The starting design is a 91-residue minibinder against the crossover junction endodeoxyribonuclease RusA from unclassified Caudoviricetes.

Target sequence: MIFELYTAYPPSINNYYVKTQRGVFISQKGKKFRAQLIKDAHEQLGGMIPLTERLRLEVIMWVPDNRARDQDNILKPIQDAMIHANLIVDDSQIDQTFVYRGAKVPPEGALYIRVSQAAPCIPKGMEHLLDAGE

Starting design: MSRISKSELLERFKYMLRRASRLIEEAKREDDEEYIEFLMSFLESLVKRVEEIIKESPKDSKEYREFKELYKALSKAIQEAKKILEKFRRQ

Co-folded model of the target and the binder:
Amino acid sequence: MIFELYTAYPPSINNYYVKTQRGVFISQKGKKFRAQLIKDAHEQLGGMIPLTERLRLEVIMWVPDNRARDQDNILKPIQDAMIHANLIVDDSQIDQTFVYRGAKVPPEGALYIRVSQAAPCIPKGMEHLLDAGE
Amino acid sequence: MSRISKSELLERFKYMLRRASRLIEEAKREDDEEYIEFLMSFLESLVKRVEEIIKESPKDSKEYREFKELYKALSKAIQEAKKILEKFRRQ
């Protein structure tokens, strides 16, 4: 484990960006989430230089309500916020992603993030598939 | 001793400076003053680390010269960020 972080529940990707005549920019909801993650990272981790190694990302989502939610709708906002908070360089560093649904936490939800160095992670019984390319 | 060589650290800091400069320009277009303040503070933290490396380096070394140049570039970027923030305050 390199670090862990508790923060706010992210907006969905559908609400993270807005399209304007000047281009596509982060929404006010996106700015709020990014600022909250930066604040929580400073309080919980202190100052960090972005990690450059291959990474494993683990997320627990404590949803705010019973609405049906796709797990992947939160991944891009989480990754973008970690990048902008200077915790990681780029989302291409992430070799492994695990998302777990936790208990409901009304009214706003919550998020847990754990980042570790990527293991040579081969799904059990699938080791031969990683070598099948040329 | 650091787990990262001084040469690797130099390249990482140069990258972070270029990245922060790009993100400052993006934040300026988005009118995201708070994020520009964060990026300036991040650059200031890099300056502190560079100062420590300079203090440890022999003044005749390539290491000293390279980190002195980085220090100047970081300082310039911080001054530019301050100018952007001052414009927001004058509105």

All structures and outcomes described here are computed predictions, and none has been measured. Residues belong to the binder unless marked as the target's.

The binder rests on RusA through its first two helices. On helix 1, Arg12, Phe13, Tyr15 and Met16 meet target Thr52, Ile49, Val89 and Pro50, respectively, and Arg19 hydrogen-bonds to target Asn86 and the Ile83 backbone. Glu30 and the loop residue Asp32 lie by target Phe25, Ile26 and Lys31. On helix 2, Tyr35, Phe38 and Phe42 cover a patch formed by target Ile38, Pro50 and His84 to Asn86, while Leu46 and Arg49 touch target Ile49.

## Step 1: Arg12Ala, Glu30Leu, Arg49Gln

Together, Arg12Ala, Glu30Leu and Arg49Gln are predicted to be strongly deleterious. The variant finds no reliable placement on the target. Alanine and leucine cannot make the side-chain hydrogen bonds that ran to target Thr52 and the Ile26 backbone, which may contribute, but no single mutation can be blamed.

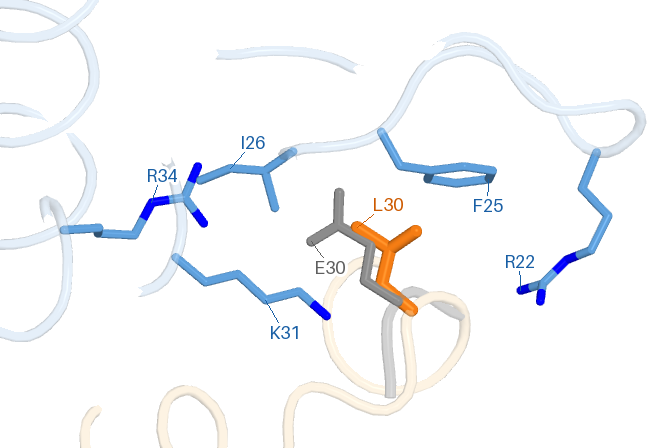
Glu30Leu, overlaid on the earlier pose near target Phe25, Ile26 and Lys31, with the old side chain gray, the new one orange and target residues blue. These views use one predicted model apiece and draw its polar contacts as dashes; the description keeps to bonds found in a majority of the models.

## Step 2: Arg12His, Met16Gln, Arg29Glu

The helix 1 mutations Arg12His, Met16Gln and Arg29Glu come out far behind in the prediction. Arg12 and Met16 had engaged target Thr52 and Pro50, while Arg29 only grazed target Arg22 and Phe25. The new complex is too uncertain to show which change matters.

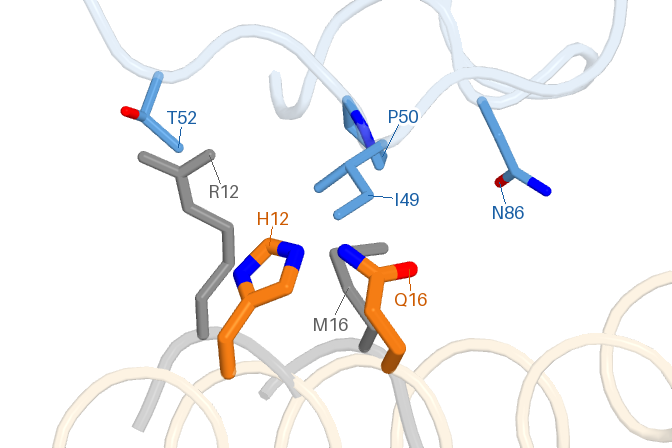
Arg12His and Met16Gln beside target Ile49, Pro50 and Thr52.

## Step 3: Arg12Lys

Arg12Lys is predicted to be neutral, and the starting design remains the baseline. Lysine keeps the positive charge but loses the hydrogen bond and most of the contact with target Thr52, suggesting that this bond contributes little.

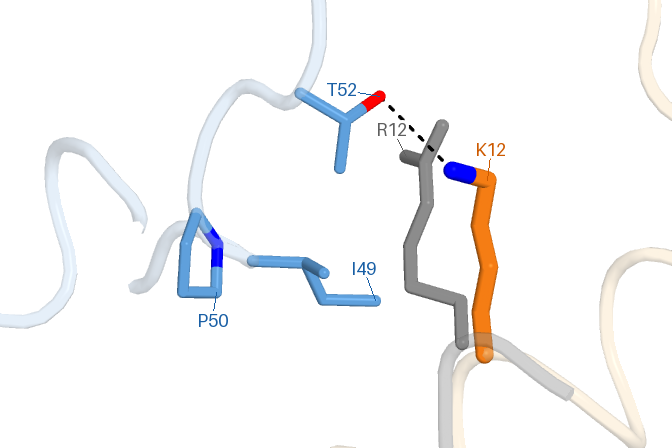
Arg12Lys near target Ile49, Pro50 and Thr52.

## Step 4: Arg19Phe

Arg19Phe is predicted to weaken binding greatly. No dependable bound arrangement remains. A phenyl ring cannot replace the arginine's hydrogen bonds to target Asn86 and the Ile83 backbone, and its rigid bulk may fit poorly against these polar groups.

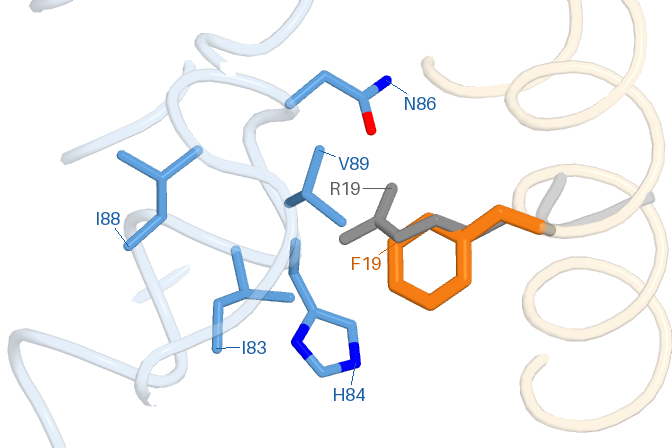
Arg19Phe superimposed on the earlier pose, with target Ile83, Asn86 and Val89.

## Step 5: Phe38Leu

Phe38Leu is predicted to be beneficial and enters the baseline. On helix 2, phenylalanine lay against target Ile38, Ala85 and Asn86, whereas leucine meets Ala35, Ile38 and Lys39 along a target helix. The smaller side chain may let the two helices settle together more easily. Elsewhere, the Asp31 backbone gains a hydrogen bond to target Lys31, while Glu30 loses its bond to target Ile26.

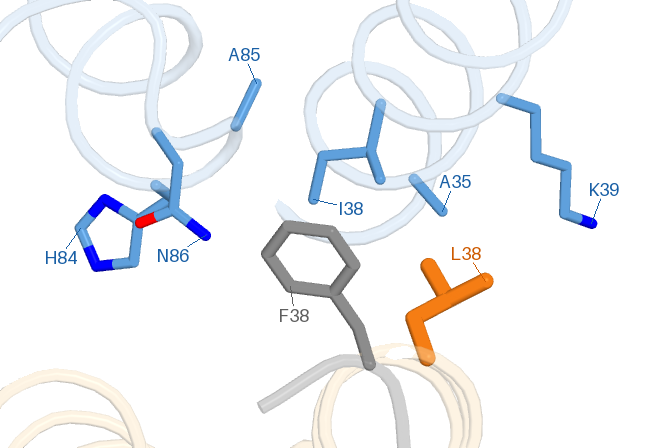
Phe38Leu among target Ala35, Ile38, Lys39, Ala85 and Asn86.

## Step 6: Met16Ala

Met16Ala comes out ahead in the prediction and is carried forward. Methionine had been touching target Ile49, Pro50 and Asn86, and alanine makes no lasting contact. Its helix 1 neighbours gain, however: Phe13 meets target Ile49, Tyr15 meets target Val89, and Arg19 hydrogen-bonds to that valine's backbone. Removing the long side chain plausibly gives them room to engage.

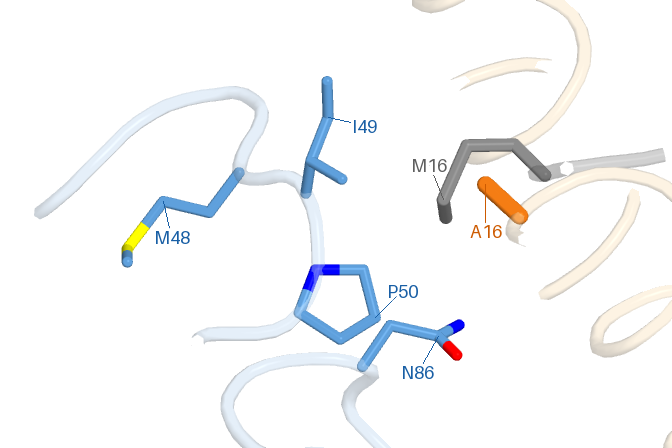
Met16Ala opposite target Ile49, Pro50 and Asn86.

## Step 7: Met1Gln, Leu23Phe, Arg49Gln

Met1Gln, Leu23Phe and Arg49Gln are predicted to strengthen binding greatly, and all three join the baseline. Leu23 on helix 1 only brushed target His84 and Asn86, while the larger phenylalanine rests on target Ile83 and His84. Position 1 has no stable contact before or after, and Gln49 just reaches target Gly47. The new ring is the likeliest contributor, although this step does not isolate it.

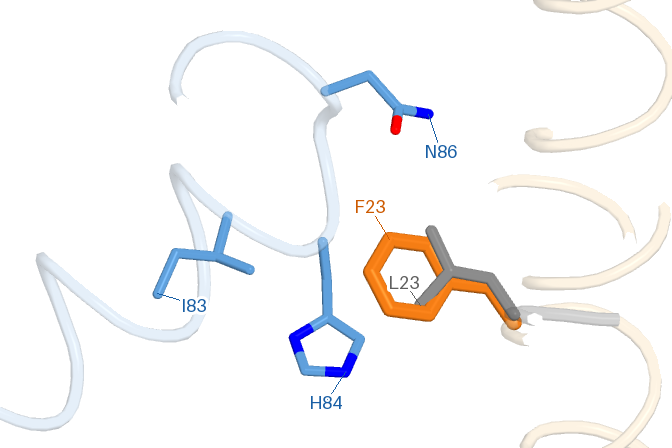
Leu23Phe beside target Ile83, His84 and Asn86.

## Step 8: Phe23Gln, Tyr35Phe, Leu39Thr

The combination of Phe23Gln, Tyr35Phe and Leu39Thr comes out level in the prediction and is not kept. Gln23 trades ring packing for hydrogen bonds to target Asn86 and the His84 backbone. Phe35 retains the tyrosine's packing but loses its bond to that backbone, and Thr39 gives up a marginal contact. Glu26 also gains a salt bridge with target Arg34, so new polar interactions may offset the losses.

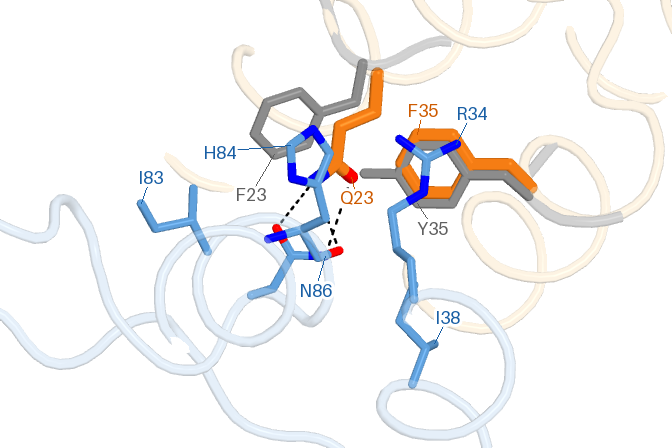
Tyr35Phe and Phe23Gln with target Arg34, Ile38, His84 and Asn86.

## Step 9: Leu46Tyr

Leu46Tyr is predicted to be deleterious. On helix 2, leucine scarcely reached target Ile49, whereas tyrosine lies on target Met48 and Ile49 and hydrogen-bonds to target Asn86 and the Met48 backbone. Meanwhile, Phe42 shifts from target Asn86 to target Ile38. The added contacts do not explain the result, though disturbing Phe42 may cost more than they return.

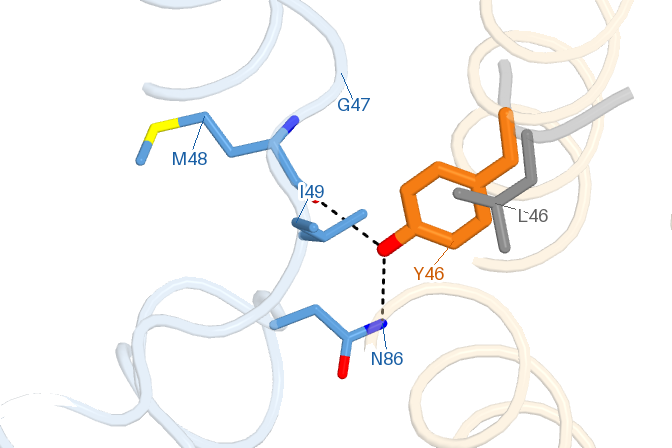
Leu46Tyr near target Met48, Ile49 and Asn86.

## Step 10: Tyr15Phe, Glu30Tyr, Asp32Gly

With Tyr15Phe, Glu30Tyr and Asp32Gly, the design falls far behind in the prediction. In the baseline, Glu30 and Asp32 both form salt bridges with target Arg34. Tyr30 offers that arginine an uncharged hydrogen bond instead, and Gly32 loses hold of the target, including Lys31. Phe15 still touches target Val89. Losing the acidic pair beside a basic patch is a plausible cause, though glycine may also loosen the loop.

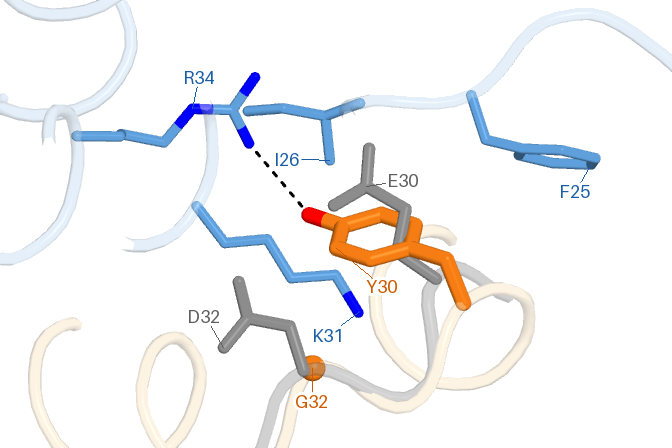
Glu30Tyr and Asp32Gly with target Phe25, Ile26, Lys31 and Arg34.

## Step 11: Arg12Lys, Tyr35Glu, Leu38Ile

A large loss of binding is predicted for Arg12Lys, Tyr35Glu and Leu38Ile. The variant has no well-defined position on RusA. Arg12Lys alone was neutral earlier, which points toward the helix 2 mutations. Glutamate removes a ring that lay on target Arg34, Ile38 and His84, and isoleucine, branched closer to the backbone, may suit the target helix less well than leucine. Their effects cannot be separated.

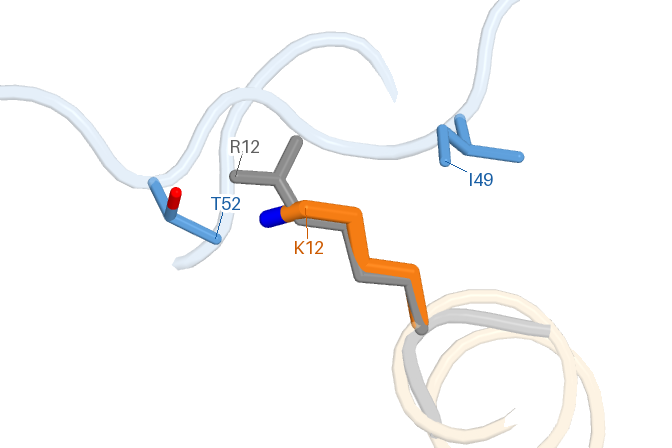
Arg12Lys mapped onto the earlier pose, near target Ile49 and Thr52.

## Step 12: Phe42Met

Phe42Met is predicted to weaken binding. The helix 2 ring had rested on target Asn86, while methionine turns to target Ile38 and Ala85. Arg19 stops packing against target Val89, although Arg12 gains a salt bridge with target Glu53. A flat ring may cover the target's Asn86 better than a flexible chain does.

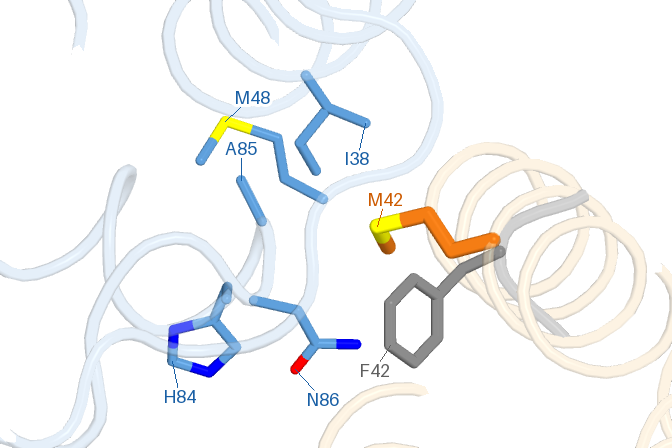
Phe42Met among target Ile38, Ala85 and Asn86.

## Step 13: Phe23Asp

Phe23Asp comes out behind in the prediction. Packing against target Ile83 and His84 dwindles to a glancing contact with the histidine, and Arg19 no longer lies on target Val89. Aspartate seems too short to replace the ring, and its charge finds no evident partner.

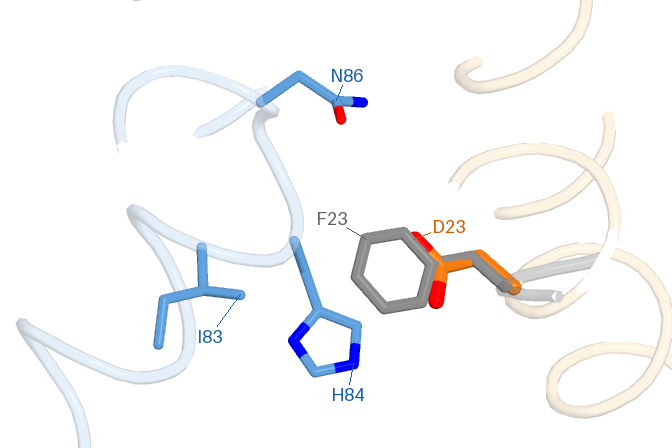
Phe23Asp opposite target Ile83, His84 and Asn86.

## Step 14: Phe13Tyr

Phe13Tyr leaves the prediction essentially unchanged and is not adopted. Either ring on helix 1 lies against target Ile49, and the added hydroxyl makes no hydrogen bond to the target.

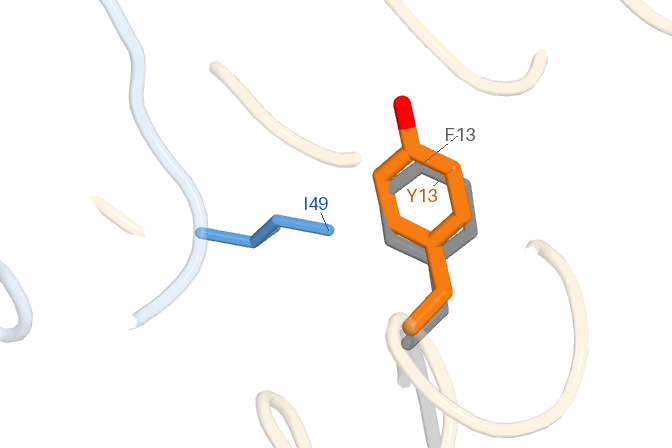
Phe13Tyr beside target Ile49.

## Step 15: Glu51Lys

Glu51Lys is predicted to be neutral, so the baseline stands. Neither side chain at this helix 2 position holds a target contact, which probably explains why the charge reversal is tolerated.

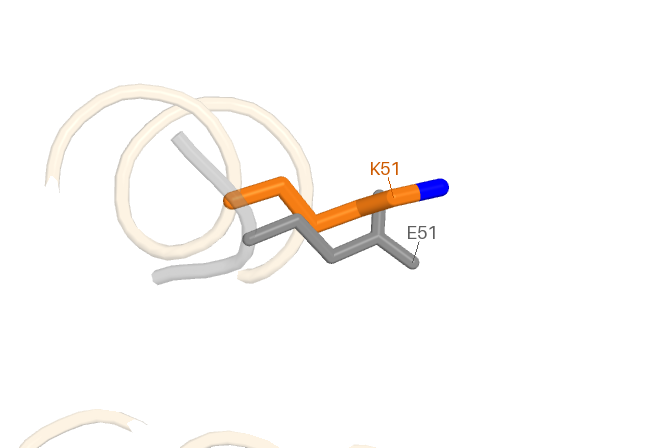
Glu51Lys, with no target residue near enough to be drawn.

## Step 16: Phe23Ile

Phe23Ile is predicted to be strongly deleterious. The ring that met target Ile83 and His84 is gone, and the binder can no longer be placed with confidence. Hydrophobicity alone appears insufficient here: isoleucine lacks the ring's reach and flat face, and its branching may crowd helix 1.

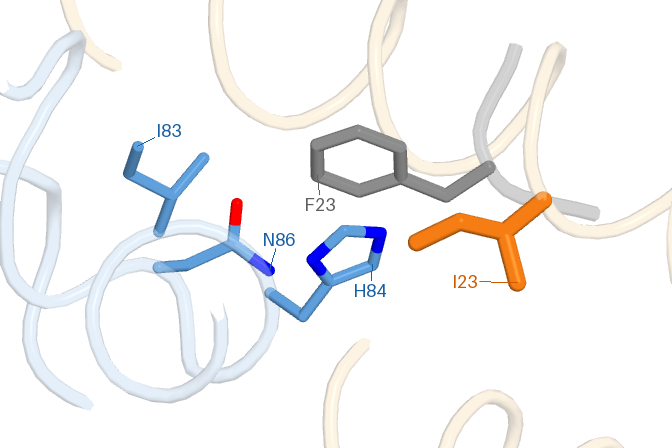
Phe23Ile with target Ile83, His84 and Asn86.

## Step 17: Arg19Glu, Leu38Gln, Phe42Tyr

Arg19Glu, Leu38Gln and Phe42Tyr together match the baseline in the prediction and are not retained. Glu19 loses the arginine's hydrogen bonds to target Asn86 and the backbone of target Ile83, Ile88 and Val89. However, Gln38 bonds to the backbone of target Ala35, and Tyr42 bonds to that of target Met48 while still covering target Asn86. These helix 2 gains may compensate, so Arg19Glu cannot be assumed harmless alone.

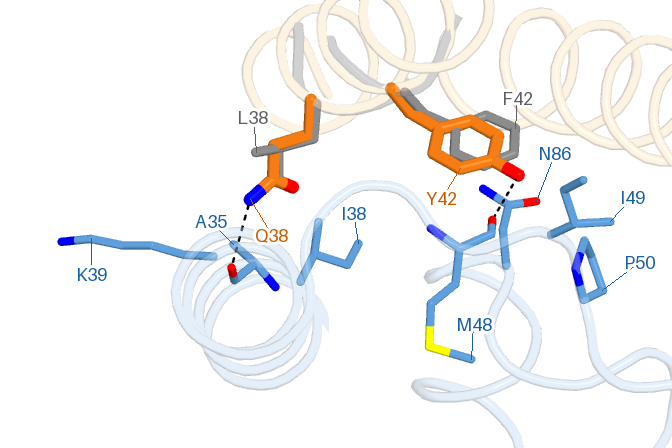
Leu38Gln and Phe42Tyr with target Ala35, Ile38, Met48 and Asn86.

## Step 18: Phe23Asn

Weaker binding is predicted for Phe23Asn. In place of the ring's packing, asparagine only skims target His84 and Asn86, and Arg19 loses its hydrogen bond to the latter. One methylene shorter than glutamine, asparagine probably cannot reach the bonds seen in step 8.

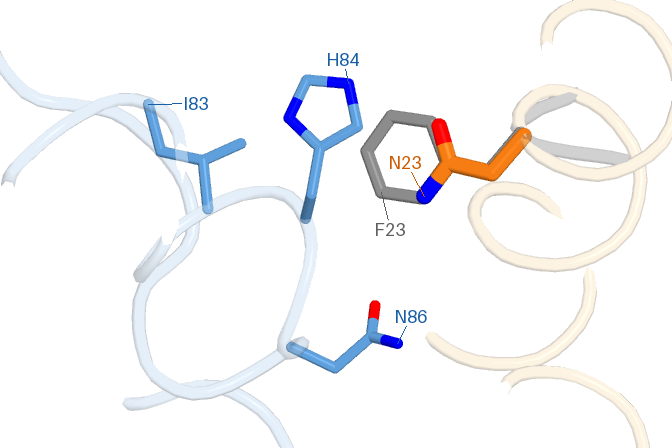
Phe23Asn near target Ile83, His84 and Asn86.

## Step 19: Arg19His

Arg19His trails the baseline in the prediction. Histidine makes only faint contact with target Asn86 and Val89, apparently lacking the length and donor groups to sustain the arginine's hydrogen-bond network. New packing of Ala16 on target Pro50 and Glu26 on target His84 does not seem to make up the loss.

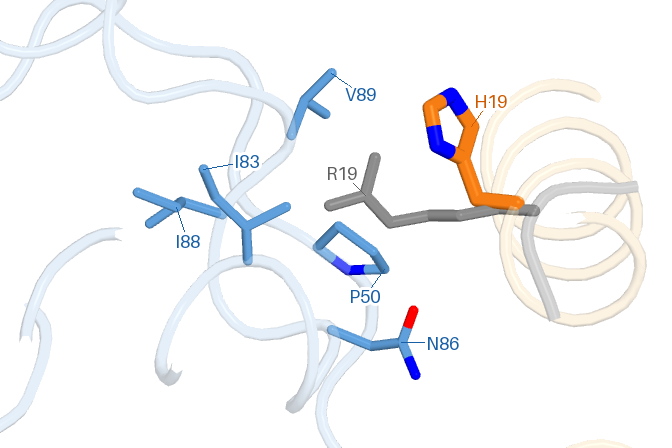
Arg19His among target Ile83, Asn86, Ile88 and Val89.

## The final design and what RusA favors

The best design is the baseline from step 7, carrying Met1Gln, Met16Ala, Leu23Phe, Phe38Leu and Arg49Gln. It comes out far ahead of the start in the prediction, with a confidently modelled interface.

Final design: QSRISKSELLERFKYALRRASRFIEEAKREDDEEYIELLMSFLESLVKQVEEIIKESPKDSKEYREFKELYKALSKAIQEAKKILEKFRRQ

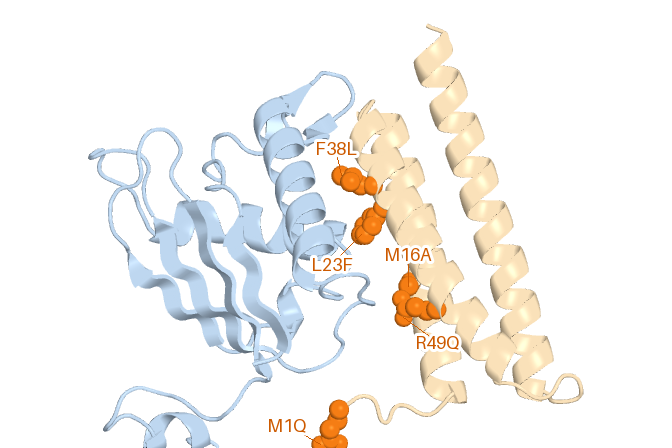
The final complex, with the target pale blue, the binder pale orange and side chains that differ from the start as orange spheres.

The predictions favor a binder centred on the target's stretch from Ile83 to Val89. Position 19 suits arginine, whose long side chain donates hydrogen bonds to the target backbone. Position 23 suits phenylalanine against target Ile83 and His84, and position 42 an aromatic ring over target Asn86. Glutamate at 19, glutamine at 23 and tyrosine at 42 break even, but are seen only alongside other mutations.

Around this centre, the predictions prefer alanine to methionine at 16 and leucine to phenylalanine at 38. Evidence from combined mutations, which is less direct, supports an aromatic ring at 35 and acidic side chains at 30 and 32 facing target Lys31 and Arg34. Positions 12 and 13 accept conservative changes, and position 51 accepts a charge reversal.

The substitutions to avoid, by these predictions, are phenylalanine or histidine at 19, short polar or beta-branched side chains at 23, methionine at 42 and tyrosine at 46. Extra contact is not enough in itself: the favored side chains at the edges appear to be those that leave the central residues well seated.